Researcher: The target is a YHS domain-containing protein from Ochrophyta: MASAVATHSTDGGIGDVHHVCLTADGLALSGYDATSYFDEDAQQRGPLAGQPGITATHGTATYRFATEANRDRFLANPQNFLPQFGGFCAKAVSENDVYWVNAKTFLIQDGKLLLFYDMEGGANTKDFWLDSKRRWDDGSHPQGSDVATRLRAAETYWKAGPPPVKQEGGGVQPTSK

The starting minibinder is: QIRTVNLEDFRRVGPMYVKIRDGSVIIAITRSDFERLSKLELEILESLIDKAENAEIVILEDQ

In silico complex, binder last:
Amino acid sequence: MASAVATHSTDGGIGDVHHVCLTADGLALSGYDATSYFDEDAQQRGPLAGQPGITATHGTATYRFATEANRDRFLANPQNFLPQFGGFCAKAVSENDVYWVNAKTFLIQDGKLLLFYDMEGGANTKDFWLDSKRRWDDGSHPQGSDVATRLRAAETYWKAGPPPVKQEGGGVQPTSK
Amino acid sequence: QIRTVNLEDFRRVGPMYVKIRDGSVIIAITRSDFERLSKLELEILESLIDKAENAEIVILEDQ
Repeated sequence: MASAVATHSTDGGIGDVHHVCLTADGLALSGYDATSYFDEDAQQRGPLAGQPGITATHGTATYRFATEANRDRFLANPQNFLPQFGGFCAKAVSENDVYWVNAKTFLIQDGKLLLFYDMEGGANTKDFWLDSKRRWDDGSHPQGSDVATRLRAAETYWKAGPPPVKQEGGGVQPTSK
Repeated sequence: QIRTVNLEDFRRVGPMYVKIRDGSVIIAITRSDFERLSKLELEILESLIDKAENAEIVILEDQ
């Protein structure tokens, strides 16, 4: 059984402790190709699975790519493709919480890769993120939150540093295979 | 109900034990954990209940 270890967020700094959502083998995005999320058809197709032999390291994380061209694109400008919030659930982060994600459940918002917790057959926090009529107000926005406000809340929390990682039941990482 | 609920088929979501089967959901949780659910965890709980044809919350005894 894989366990998630959340550390301080990746900010592009070299040698810093980073909170990154990784598989037990150190793979970011469960081995999905970080650049492929940004393809025009990615929402319909999903991200592309990375090949085990086509990798790059960024910080403590290993990224896999579907093609060498994609890896080269990533290496040229990693910041264009890195997931926000270390690859943890954006909805959780917007509420001062840390949950791991299903790497296939994502959005590109303002050019940023956001990932979400998705309990197959159950709850999907991407739906919560998109719901403009959600009754659970964040308390700071009495007329309800929109996706821009949620993103700002998540960014504020992440910049300040997340709380300690929740127990495994709230954060079981998907296995990489 | 009581602590003898068999959790073998339950999946863990934070402090909640969740079993989803044939349109039904059973959520088992201690009273103390229920009272401390985070905002996100409450949203998850509500979503599970709203999606189910039948929903049951089982309160486990605190140790």

Modeller: All structures and outcomes here are computed predictions, plausible but unverified by measurement.

Researcher: What does the binder swap I44Y do to the strength of the complex?

Modeller: It is predicted to weaken it greatly. I44, on the binder's second helix, rests against the target's Y117, A123 and F128. With tyrosine there, the binder cannot be placed reliably. A long ring with a polar tip may fit poorly in this largely nonpolar space. The starting design remains the parent, the best design so far.

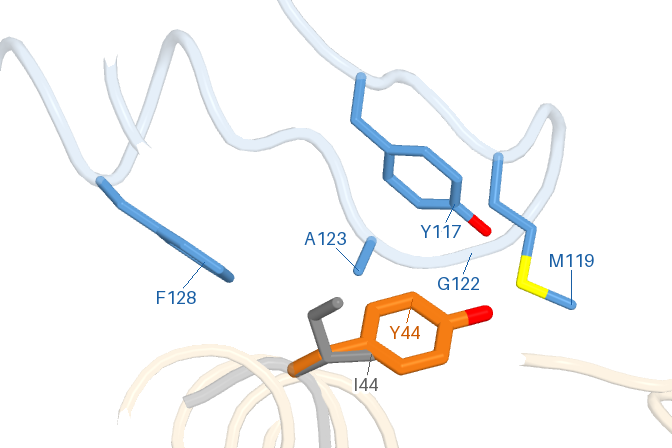
I44Y laid onto the parent's pose near target Y117, A123 and F128, with the old side chain gray, the new one orange and target residues blue. These views use one predicted model apiece and draw its polar contacts as dashes; only those that persist from model to model count as bonds in the text.

Researcher: Does the R12Q/E43D/L48F variant still hold onto the target as well as before?

Modeller: No, it is expected to hold on less well. In the parent, R12 on the first strand touches target G169. On the second helix, E43 forms salt bridges with target K91 and R134, and L48 meets target G122. A shorter acid might strain those bridges, but the variant's position is uncertain and no single swap can be blamed.

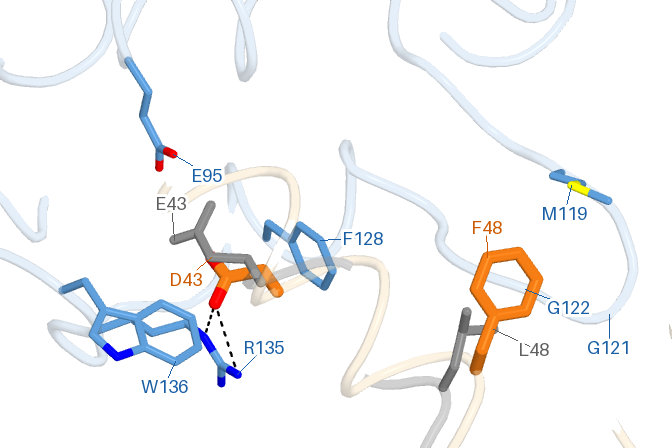
E43D and L48F near target E95, M119, G122 and F128.

Researcher: Would E43Y bind better or worse than the parent?

Modeller: Far worse, by prediction. Besides its salt bridges, the binder's E43 lies against target F128, R134 and W136, close to the like-charged E95. Tyrosine yields no dependable arrangement. Losing the attraction to the target's basic residues probably outweighs any relief from repulsion.

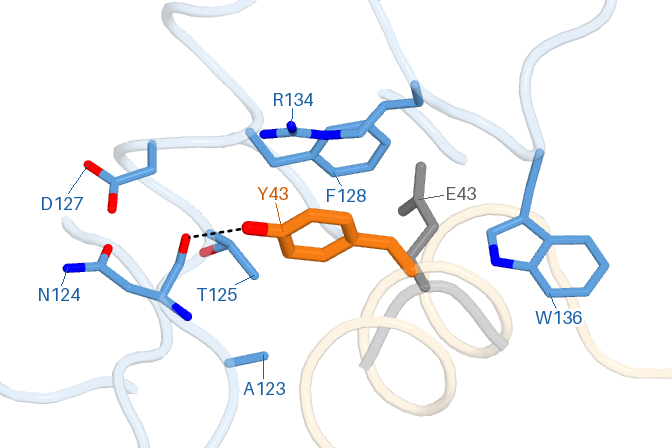
E43Y near target F128, R134 and W136.

Researcher: Is E43D/I44V/E46S a neutral change as far as binding goes?

Modeller: No, it is predicted to be very detrimental. All three swaps shorten interface side chains on the second helix, including E46, which pairs with target R135 and hydrogen-bonds to target W136. The new contacts are unresolved, but the helix may lose both polar reach and nonpolar packing.

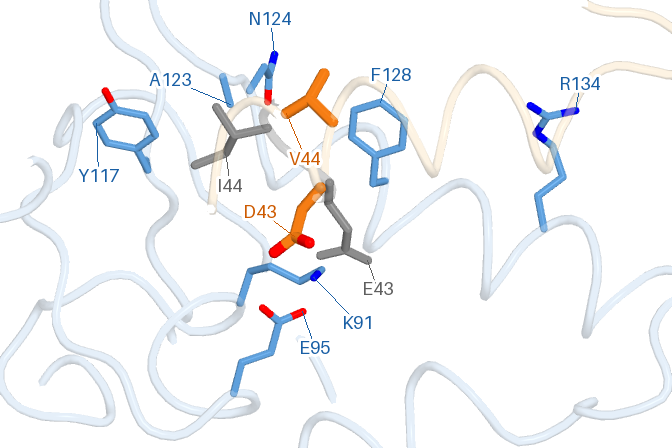
E43D and I44V near target K91, Y117, F128 and R134.

Researcher: What does L40F do to the strength of the complex?

Modeller: It strengthens the modelled complex. L40, early in the second helix, touches target A92 and Y99, and its backbone hydrogen-bonds to target E95. Phenylalanine keeps the first two and adds the target's C89, K91, D97, Y117 and T125. The binder shifts, giving up that hydrogen bond and the contact between its I44 and target F128. The ring seems to fill a pocket that leucine only partly occupies. This variant becomes the parent.

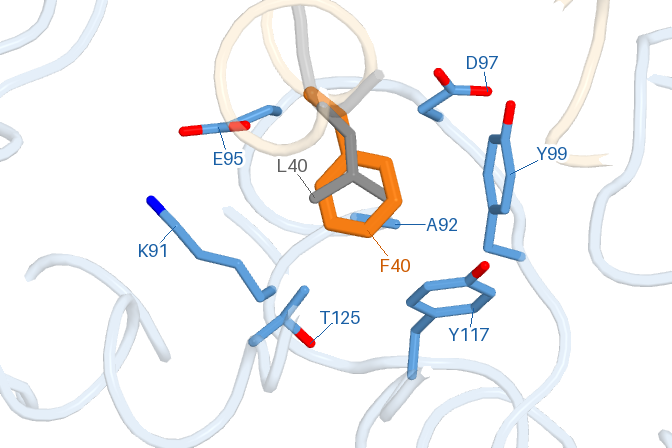
L40F among target K91, A92, Y99, Y117 and T125.

Researcher: Does R11N/R12K/E43D hold on as well as this new parent?

Modeller: No, its predicted hold is much weaker. On the first strand, N11 loses the arginine's packing against target M119, while position 12 stays marginal. D43 still touches target F128, but its salt bridge moves from target K91 to R134. The binder shifts and its S47 meets target A123. Either lost contact could matter, though the swaps aren't separated.

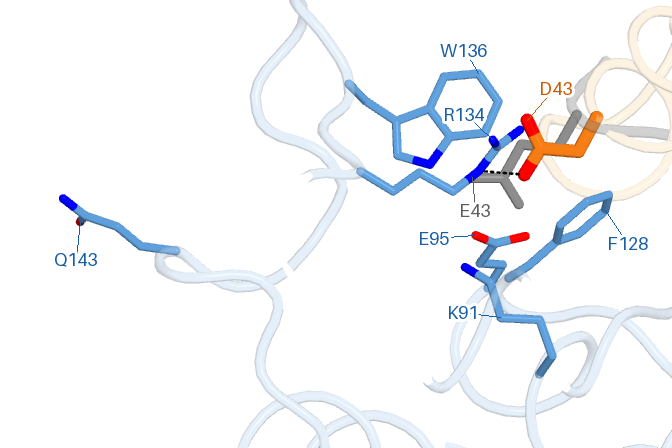
E43D near target K91, E95, F128 and R134.

Researcher: Would R12T/K39M/I44F bind better or worse than the parent?

Modeller: Worse, according to the prediction. Binder positions 12 and 39 only graze the target before and after. F44 keeps target Y117 and A123 and adds M119, T125 and F128. As the binder moves, its L42 reaches target W136 and its E43 hydrogen-bonds to target S132 and the K133 backbone. These gains don't explain the decline.

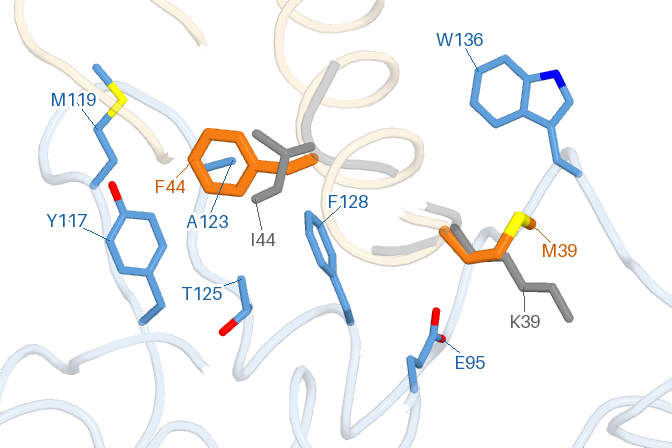
I44F and K39M near target E95, Y117, F128 and W136.

Researcher: Is S47D/L48I/K51E neutral for binding?

Modeller: Yes, it is computed to be about neutral, so the parent stays. Along the second helix, D47 keeps the contact with target F128 and adds salt bridges to target K133 and R135. Position 48 moves from target G122 to M119, and position 51 trades a hydrogen bond to the G122 backbone for a bridge to K133. In the shifted complex, however, the binder's R11 and V18 leave M119. Gains and losses may cancel.

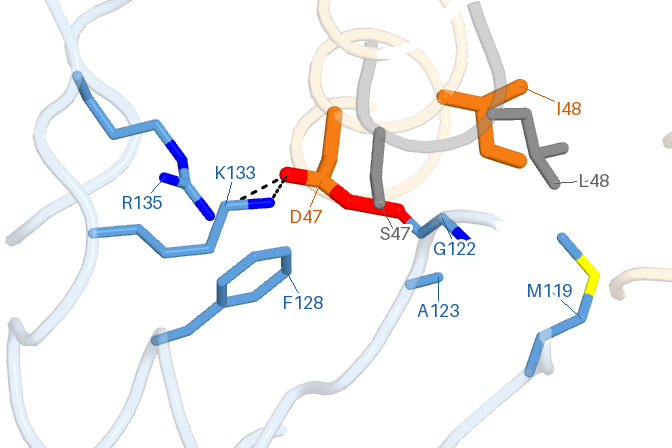
S47D and L48I near target M119, F128, K133 and R135.

Researcher: What does R12T alone do to the strength of the complex?

Modeller: Nothing notable is predicted, and it isn't kept. Arginine skims the target's G169 to G171, and threonine just brushes its Y117 and G169. That suggests the decline with R12T/K39M/I44F involves one or both of the other swaps.

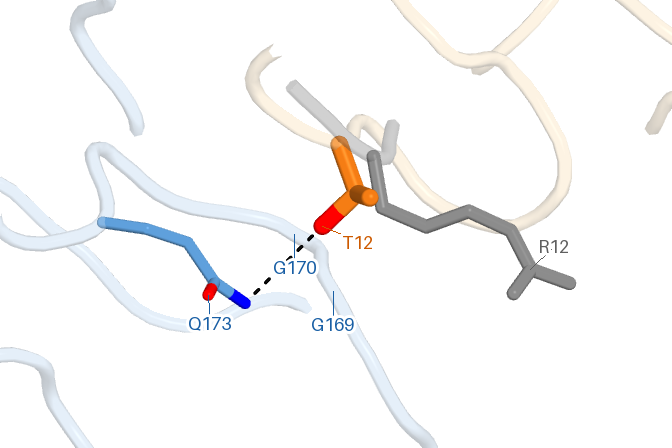
R12T near target G169, G170 and Q173.

Researcher: With S47D alone, does the binder still hold on as well?

Modeller: Yes, and it is predicted to hold even better. Serine and aspartate both lie against target F128, but the binder repositions and its R12 gains a salt bridge to target E168. An acid may suit the nearby basic target loop, although D47 makes no salt bridge here, so the cause is uncertain. S47D joins L40F in the parent.

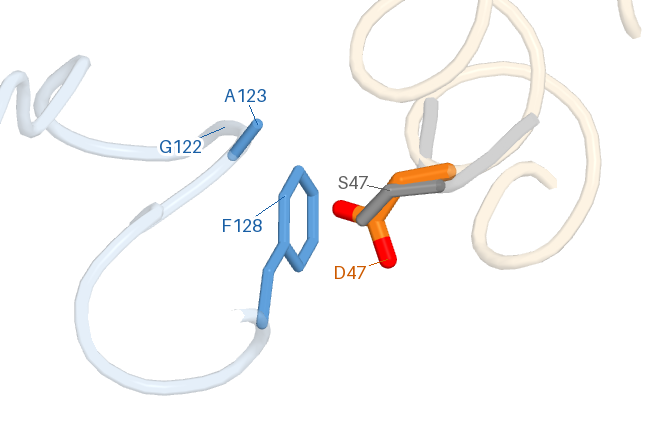
S47D near target G122, A123 and F128.

Researcher: Would F34L bind better or worse than that parent?

Modeller: Neither; expected binding is about the same. Position 34, on the binder's first helix, has no consistent target contact with either side chain. The bridge from binder R12 to target E168 disappears, which suggests it contributes little. The parent is unchanged.

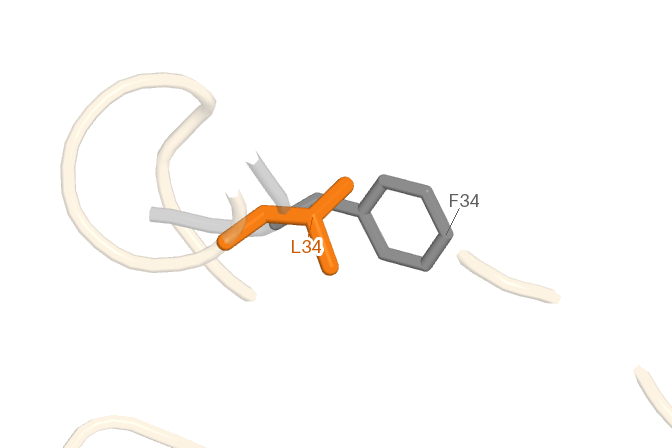
F34L, with no target residue close enough to draw.

Researcher: Is E41I/L48Q/K51E a neutral change?

Modeller: No, it is strongly detrimental to predicted binding. On the parent's second helix, E41 touches and hydrogen-bonds to target Y99, near the like-charged D97. Binder L48 rests on target G122, which binder K51 scarcely reaches. The variant has no trustworthy placement. Losing the hydrogen bond or making position 48 polar could each contribute.

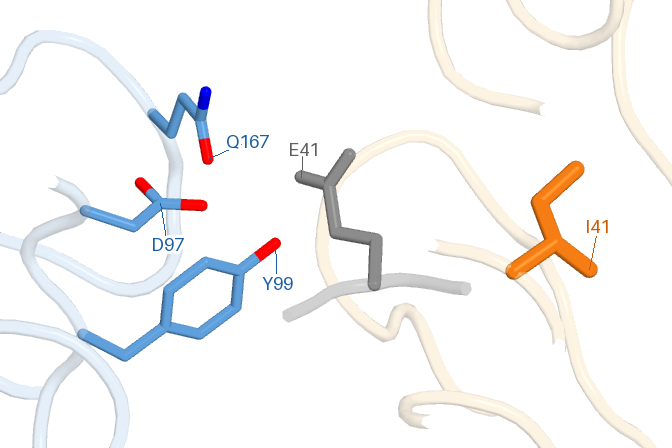
E41I laid onto the parent's pose near target D97, Y99 and Q167.

Researcher: What does K39R/E41Y/I59E do to the strength of the complex?

Modeller: It is predicted to strengthen it. On the second helix, R39 keeps the contact with target E95 and adds W136, losing lysine's salt bridge to target D138 and hydrogen bond to S140. Y41 lies against target Y99 without the old hydrogen bond, but also without a negative charge beside target D97. Position 59, on the fourth strand, stays off the interface.

Elsewhere, the binder's G14 backbone hydrogen-bonds to Y99, its L48 reaches target M119, and its R12 loses target E168. Less repulsion and added packing are plausible reasons, but no swap can take sole credit. All three enter the parent.

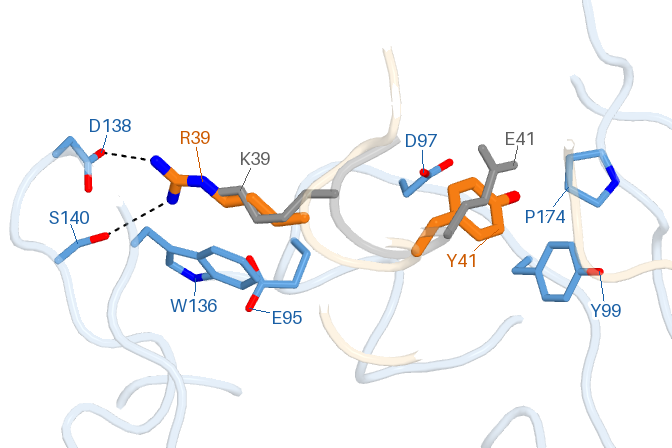
K39R and E41Y near target E95, D97, Y99 and W136.

Researcher: Does the I20L variant still hold on as well as before?

Modeller: Yes, about as well in the prediction. Both isomers reach from the binder's second strand to target M119, so this nonpolar contact seems tolerant of different branching. The parent keeps isoleucine.

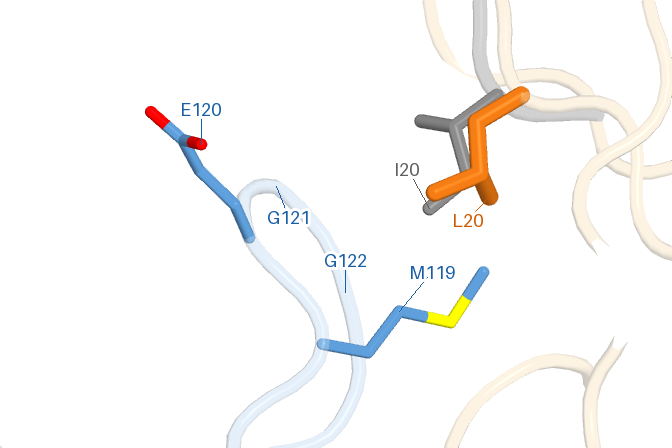
I20L near target M119, E120, G121 and G122.

Researcher: On the current parent, would E43Y bind better or worse?

Modeller: Much worse, as modelled. Here E43 pairs with target K91, hydrogen-bonds to target S132 and lies against F128 and R134. Tyrosine again leaves the binding arrangement undetermined. The same result in two backgrounds suggests that this site prefers a flexible acid to a neutral ring.

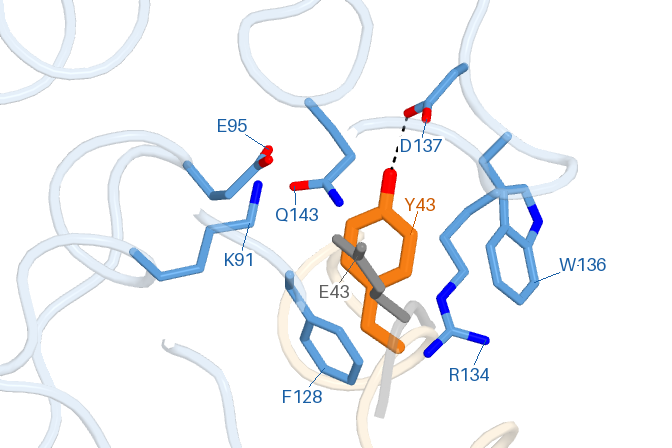
E43Y near target K91, E95, F128 and R134.

Researcher: Is I44L neutral as far as binding goes?

Modeller: No, it is predicted to be detrimental. Isoleucine contacts the target's Y117, A123 and T125. Leucine keeps Y117 and picks up target F128 but loses the other two, while binder L48 comes off target G122. The two side chains are the same size, so shape appears to matter here.

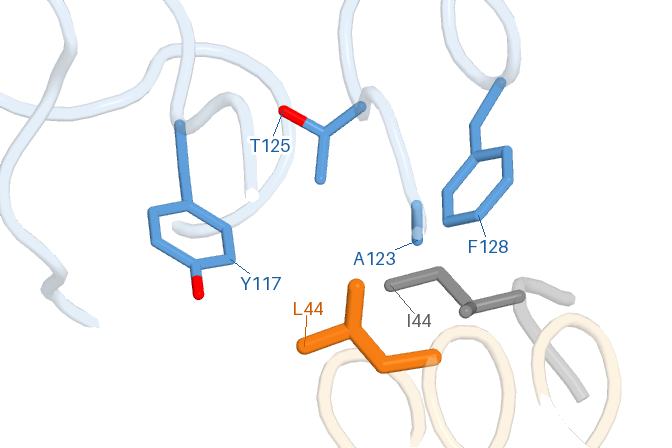
I44L among target Y117, A123, T125 and F128.

Researcher: What does R39V/L42Y/I44W do to the strength of the complex?

Modeller: It sharply weakens the predicted complex. In the parent, R39 lies along target E95 and W136, L42 hardly reaches target R134, and I44 occupies the site just described. No reliable docked structure emerges for the variant. Tryptophan may be too bulky and valine too short, but their effects can't be told apart.

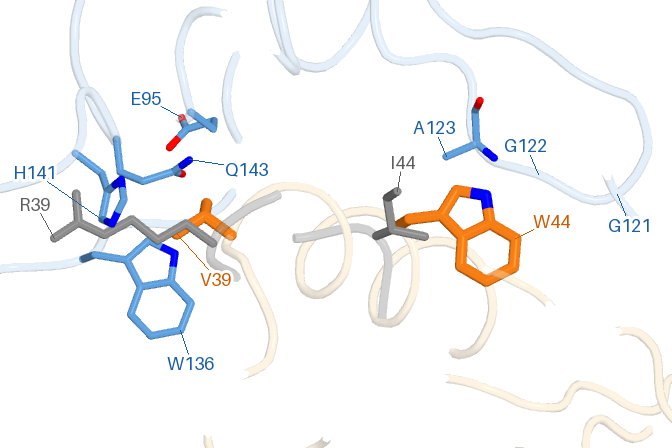
R39V and I44W near target E95, G122, A123 and W136.

Researcher: Does F10Y hold on as well as the parent?

Modeller: Yes, its expected hold is about the same. Neither ring at this binder loop position makes lasting contact with the target, so the added hydroxyl seems to have nothing to engage there. The swap isn't carried forward.

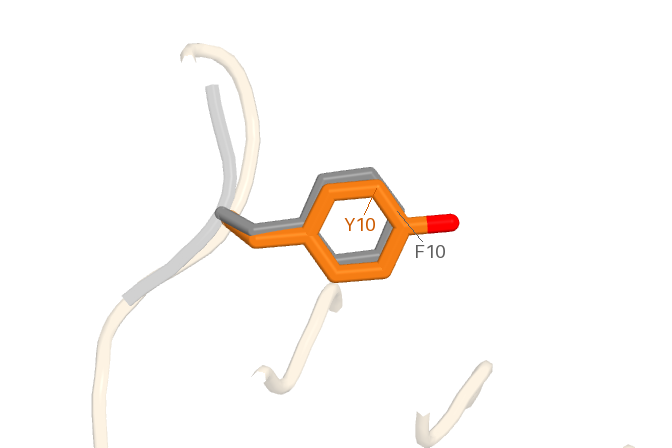
F10Y, with no target residue close enough to draw.

Researcher: Which design is best overall?

Modeller: The one carrying K39R/L40F/E41Y/S47D/I59E, which is predicted to bind far better than the start and has a confidently modelled interface: QIRTVNLEDFRRVGPMYVKIRDGSVIIAITRSDFERLSRFYLEILEDLIDKAENAEIVELEDQ

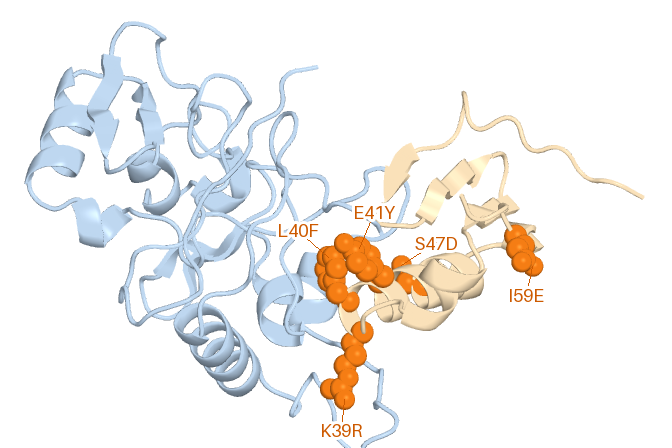
The whole final complex, with the target pale blue, the binder pale orange and side chains that differ from the start as orange spheres.

Researcher: What does this target want from a binder?

Modeller: The predictions favor an interface carried by the binder's second helix. They favor phenylalanine at 40, in the pocket lined by target C89, K91, A92, Y99, Y117 and T125; glutamate at 43, reaching target K91 and S132; isoleucine at 44, against target Y117, A123 and T125; and aspartate at 47, beside target F128. Arginine at 39 and tyrosine at 41, against target W136 and Y99 respectively, are supported only as a group with I59E.

The favored design also surrounds target M119 with the binder's R11 and nonpolar V13, V18, I20 and L48. Binder positions 10, 12, 20 and 34 tolerate the single swaps tried.

The predictions argue against tyrosine at 43 and against tyrosine or leucine at 44. Every variant with aspartate at 43, or valine, phenylalanine or tryptophan at 44, also fares worse, though always alongside other swaps. Extra contacts alone don't ensure better predicted binding: the results favor matching each site's shape and charge.